The target was acetolactate synthase, an enzyme of branched-chain amino acid synthesis. The sequence used may represent a single domain: MTCDLELRDFRSIARIVNLAHRFNCRCTRVDATATDDTTTAMFAFDGPALALSRLRAQIDRLMLYEERLTRPPS

The site comprised helical segments and adjoining loops, with both hydrophobic and charged side chains. The binder was an antibody Fv that began as: VH: QVQLQQSGAELVKPGASVKLSCTPSGFTYNDPVFQWVKQRPEQGLEWIGRINLLLLSTKYDPKFQGKATITADTSSNTAYLQLSSLTSEDTAVYYCASDDAEEPLTLPFAYWGQGTTVTVSS VL: DIEMTQSPSSLGVSVGEKVTMSCKSSQNLFHSFVGKNMLAWYQQKPGQSPKLLIYWASSRESGVPDRFTGTGSGTDFTLTISSVKAEDLAVYYCQQILSAPLTFGAGTKLELK

A model of the two together, with the target as the first chain:
């Protein structure tokens, strides 16, 4: 499972990795690029299917608060 | 039982600043999103802003830009609201609220603190 | 900003009556990813903090009596109390939770005759 997040604080990368651990998922890759006013990061996670589903729901919640969540691609 | 405990009442002078706190208990997650709401005496509810403790990101109503500063201490999951350059217009009850993280995508203010009364008097 | 307009501002009723109150938004509140109308209703009794009643326009929060019903979609929403009890004396607020700033309506004050 992969997800892309736009972050304000680089320290939030570690917090998202820790979130995955709390859901019994493993972060296998992080690609992050800092710009002047944002940090973009791609995360890859591995784990049991139910755990990945629960982790996805929490990530979607965070993206909804950031107002970056739109209609999924069909 | 989930609770949001807010700091005590404040009596302050015009031009001063005040910092209010909100601390959760009974939550199963350590990553709440805290909302701050203002209610002037006998008036309605005004959303001030929110902080996402996981991302440390904030959003504000433009009306409170420069008046309100929302911060947090992630080690204690405590959210703060600082109000600066106080005037009589800032006399109000200030609530913190949060969503239920166990029900993602619902996003309403499921839990509310007891409110903190701020009185600005000369 | 999304404006929220509630009507009426106050409403006098007797115990056992059906009550209907309106909330209108200046923009459509439907969120395409969530698939829901991002509208909440709150009850605030005198001297108390607000309490969540309804989310997603029509979903009751846990512990909320079934006499409270939210309906509507898009820009027009209604809260109905099928048989008012004395304990329902409160101000009722709608709020859009689609996009910041998360604006509230001005409230509908329910008064018992």

All structures and shifts in binding came from computation, not experiment. Numbering is sequential along each chain. Binder residues are marked heavy or light, and unmarked residues belong to the target.

Trial 1 combined heavy N52L, light F33Y and light A100K, and was expected to enhance affinity. Heavy L52 packed against Y65 and E66, which the asparagine had only grazed. Light Y33 added a hydrogen bond to D60 and packing on R71, while light K100 bonded to the Y65 backbone and formed a salt bridge with E67. Any of these could have contributed, and all entered the baseline, the best design so far.

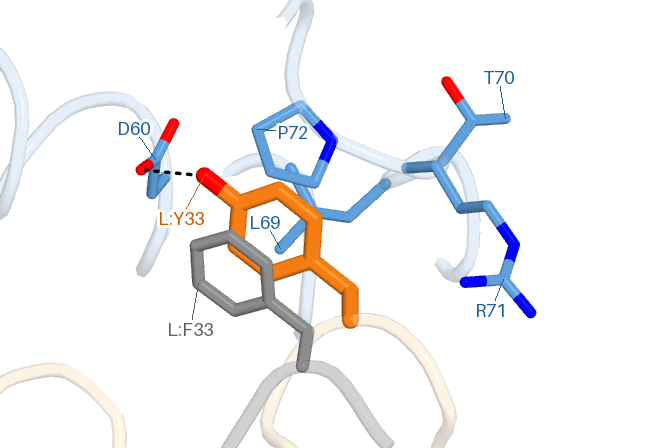
Light F33Y beside D60, L69, R71 and P72, with the old side chain gray, the new one orange and target residues blue. Only one of the repeated predictions is pictured each time, with dashes for its possible hydrogen bonds; the description keeps to bonds found in a majority of the models.

In trial 2, heavy D99S, light H31L and light S32N were predicted to be very harmful. Heavy S99 still hydrogen-bonded to Y65 but lost the aspartate's packing there and its salt bridge to R61. Light L31 only brushed L64, where histidine had packed, and light 32 made no lasting contact as either residue. Removing a charge partner from R61 was a plausible cause.

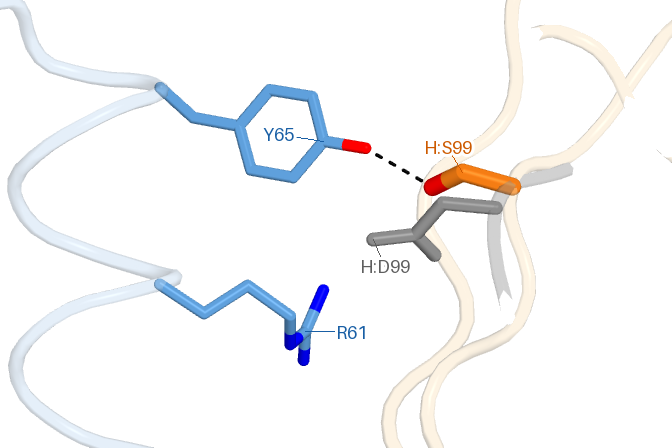
Heavy D99S with R61 and Y65.

Heavy L54E and light S32T, in trial 3, left predicted affinity about the same. The glutamate retained the leucine's packing on L19 and L62, exchanged packing on R15 for a backbone hydrogen bond, and formed a salt bridge with R22. Light T32 bonded to the T70 backbone. Backbone bonds lost elsewhere may have offset these gains, and neither substitution was kept.

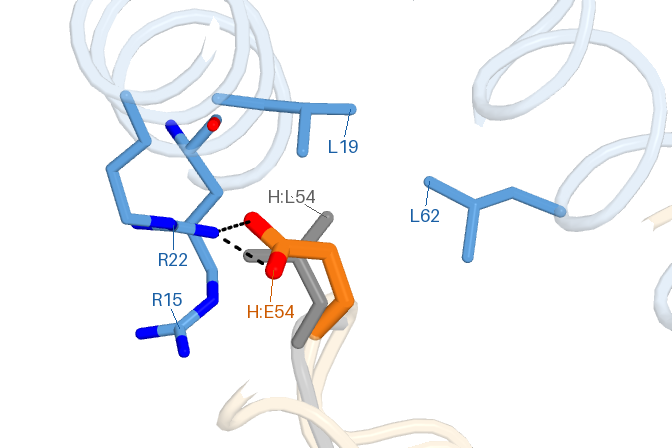
Heavy L54E among R15, L19, R22 and L62.

Trial 4 introduced heavy L107A, light H31S and light V34I, which were expected to reduce affinity. The original residues had all packed against L64, and heavy L107 also against Y65. Alanine and serine fell out of steady contact, and isoleucine only skimmed L64, suggesting a cost to uncovering this hydrophobic patch.

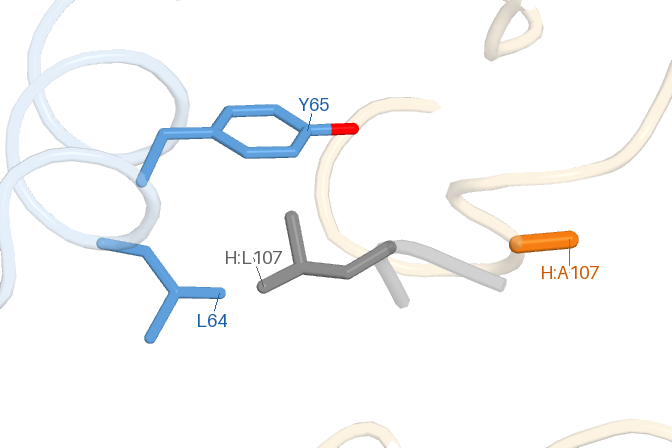
Heavy L107A with L64 and Y65.

For heavy V33Q, heavy L107M and light S99Q in trial 5, the prediction was a large reduction in affinity. Each new side chain met the same target residues as the old, so their contacts did not explain the result. Elsewhere, heavy D31 and heavy P104 lost contacts with R61, and heavy A101 lost its bond to Q58.

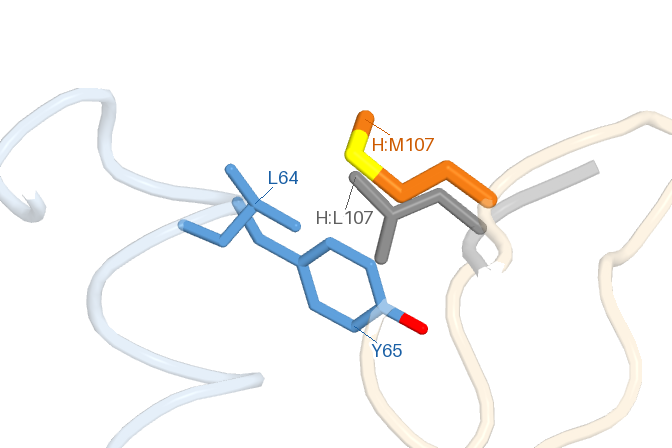
Heavy L107M beside L64 and Y65.

Trial 6 joined heavy P108Q and light I97L with the reversion light K100A, and was predicted to be helpful. Neither heavy 108 nor light 97 steadily touched the target before or after, and light A100 kept only the backbone bond to E67. The benefit may have been indirect, since heavy R50 gained packing on Y65 and heavy K59 engaged E66. This design became the baseline.

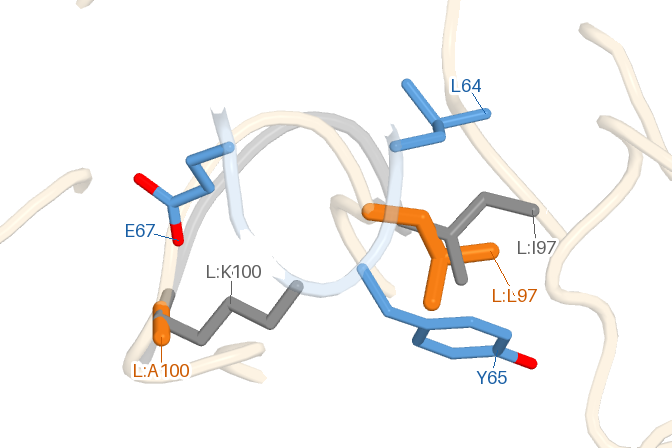
Light K100A and light I97L with L64, Y65 and E67.

In trial 7, heavy L52Y, heavy L55R and heavy S57Y were expected to reduce affinity sharply. The leucines had packed on Y65, E66 and R15, and the serine had hydrogen-bonded to R8 and E66. The variant could not be placed reliably on the target, so crowding by the larger side chains remained a conjecture.

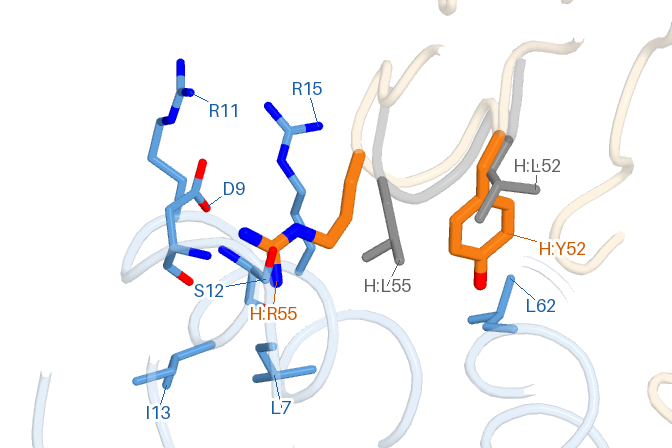
Heavy L55R and heavy L52Y, overlaid on the baseline pose, near S12, R15 and L62.

Trial 8 paired heavy L56I with light Y33F and was predicted to be harmless, though without benefit. Isoleucine packed on R15 as leucine had. Phenylalanine preserved the ring's packing but lost the hydrogen bond to D60, suggesting that the hydroxyl mattered little. The baseline was retained.

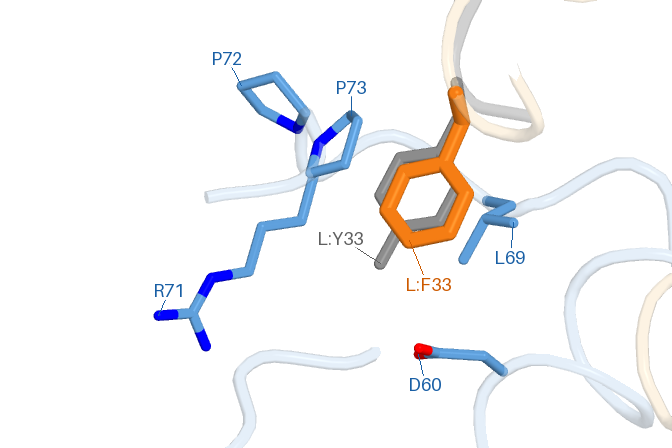
Light Y33F with D60, L69, R71, P72 and P73.

Heavy P32L and heavy L54V followed in trial 9 and were expected to enhance affinity. Heavy 32 remained in marginal contact with R61. Heavy V54 kept the packing on L19, gave up a backbone bond to R15 and reached L62, as did the neighboring heavy L55. The shorter, branched side chain may have seated this loop better, although its effect was not isolated. Both substitutions were carried forward.

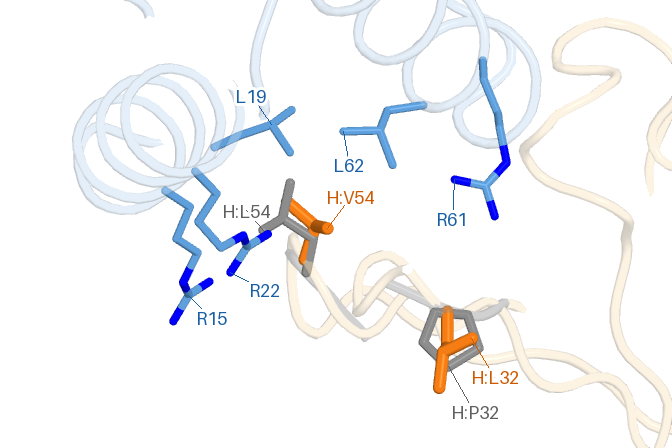
Heavy L54V and heavy P32L with R15, L19, R61 and L62.

Trial 10, comprising heavy A101P, heavy L107F and light A100K, was predicted to be harmful. Proline preserved the backbone bond to Q58, and phenylalanine extended the leucine's packing to R61. Lysine bonded to the Y65 backbone, but the bond to E67 disappeared. Heavy K59 also released E66 and heavy L105 left L64, losses that perhaps outweighed the gains.

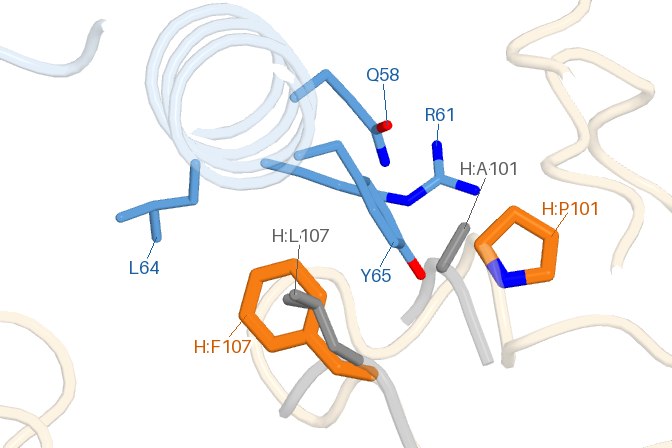
Heavy L107F and heavy A101P with Q58, R61, L64 and Y65.

With heavy T58Y, heavy D99F and heavy L107I, trial 11 was expected to reduce affinity greatly. Heavy Y58 lost a faint contact with R8, and heavy I107 stayed on L64 and Y65, adding a backbone bond to the latter. Heavy F99 packed against R61 and Y65 but could supply neither the salt bridge nor the hydrogen bond. As in trial 2, this pointed to a need for the carboxylate.

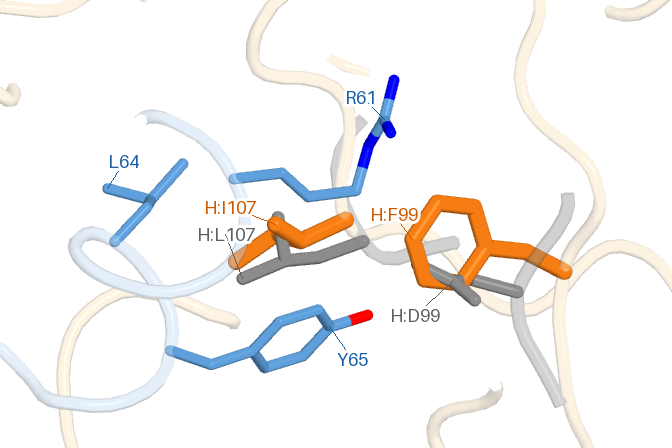
Heavy L107I and heavy D99F with R61, L64 and Y65.

In trial 12, heavy L32I and heavy L55K were predicted to be strongly harmful. Heavy I32 lost only a glancing contact with R61. Heavy L55 had packed against I16, L62 and E66 and bonded to R15, whereas lysine contacted E6 and L7 and formed a salt bridge with E66. Heavy V54 also left L19. The new charge pair apparently could not replace the hydrophobic packing.

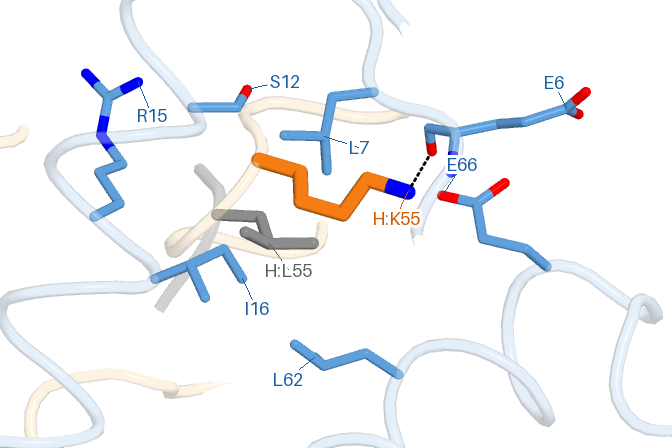
Heavy L55K among E6, L7, I16, L62 and E66.

Trial 13 made the substitutions heavy P104Y, heavy L105I and light H31T, and reduced affinity was expected. Tyrosine lost the proline's packing on A57 and R61, only grazing A57 and Q58. Heavy I105 kept D60 but traded L64 for A57, and light T31 also withdrew from L64. Poorer coverage of L64 was again a possible cause.

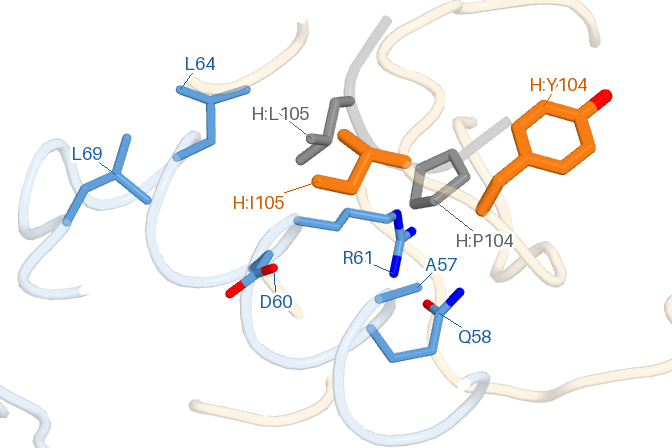
Heavy L105I and heavy P104Y with A57, Q58, D60, R61 and L64.

Trial 14 applied heavy L107F and light A100K, a pair predicted to be harmful. Phenylalanine again reached R61 while heavy L105 lost L64. Lysine replaced the backbone bond to E67 with a salt bridge and bonded to the Y65 backbone. The proline of trial 10 was thus not needed for a loss, but the effects of these two substitutions remained unseparated.

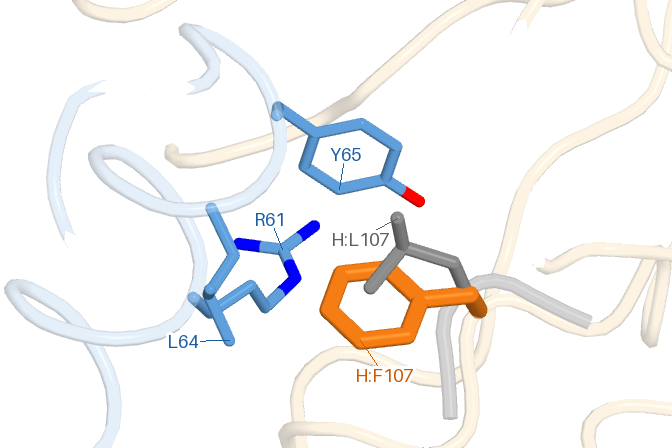
Heavy L107F beside R61, L64 and Y65.

In trial 15, heavy T106A and light L102F were expected to have little effect on affinity. Heavy 106 had no lasting target contact either way. Light F102 gained packing on Y65 that leucine had lacked, with no evident benefit, and the baseline stood.

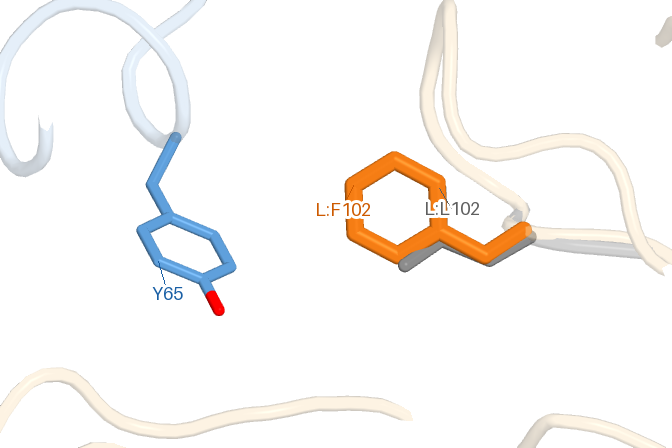
Light L102F with Y65.

The best design overall came from trial 9 and was predicted to bind far better than the start. It carried heavy P32L, N52L, L54V and P108Q, with light F33Y and I97L: VH: QVQLQQSGAELVKPGASVKLSCTPSGFTYNDLVFQWVKQRPEQGLEWIGRILLVLLSTKYDPKFQGKATITADTSSNTAYLQLSSLTSEDTAVYYCASDDAEEPLTLQFAYWGQGTTVTVSS VL: DIEMTQSPSSLGVSVGEKVTMSCKSSQNLFHSYVGKNMLAWYQQKPGQSPKLLIYWASSRESGVPDRFTGTGSGTDFTLTISSVKAEDLAVYYCQQLLSAPLTFGAGTKLELK

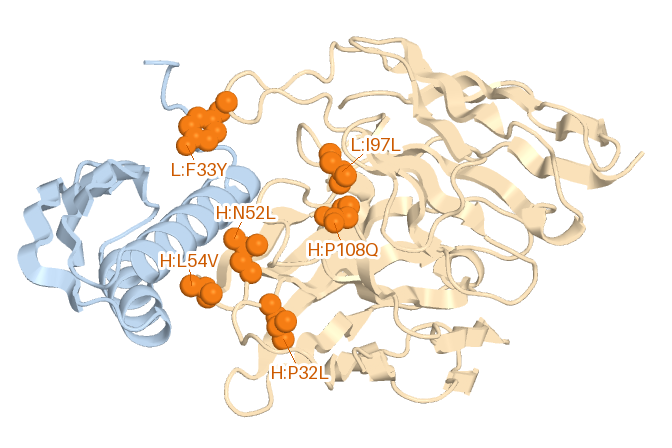
The final complex, with the target pale blue, the binder pale orange and side chains that differ from the start as orange spheres.

Overall, the predictions favored well-fitted hydrophobic packing supported by charge pairs, although grouped substitutions left each position's role an inference. Aliphatic residues suited heavy 54 and 55, against I16, L19 and L62, though glutamate was tolerated at heavy 54. L64 and Y65 were covered by heavy V33, L52, L105 and L107 together with light H31 and V34, while either tyrosine or phenylalanine served at light 33. Aspartate was favored at heavy 99, facing R61 and Y65. Heavy D31, R50 and K59 paired with R22, E66 and E67, respectively, but were never varied.

The predictions disfavored designs that removed the heavy 99 carboxylate, placed a positive charge at heavy 55, enlarged several residues of that loop together, replaced heavy L107 or thinned the packing on L64. An added salt bridge or aromatic contact did not reliably enhance predicted affinity.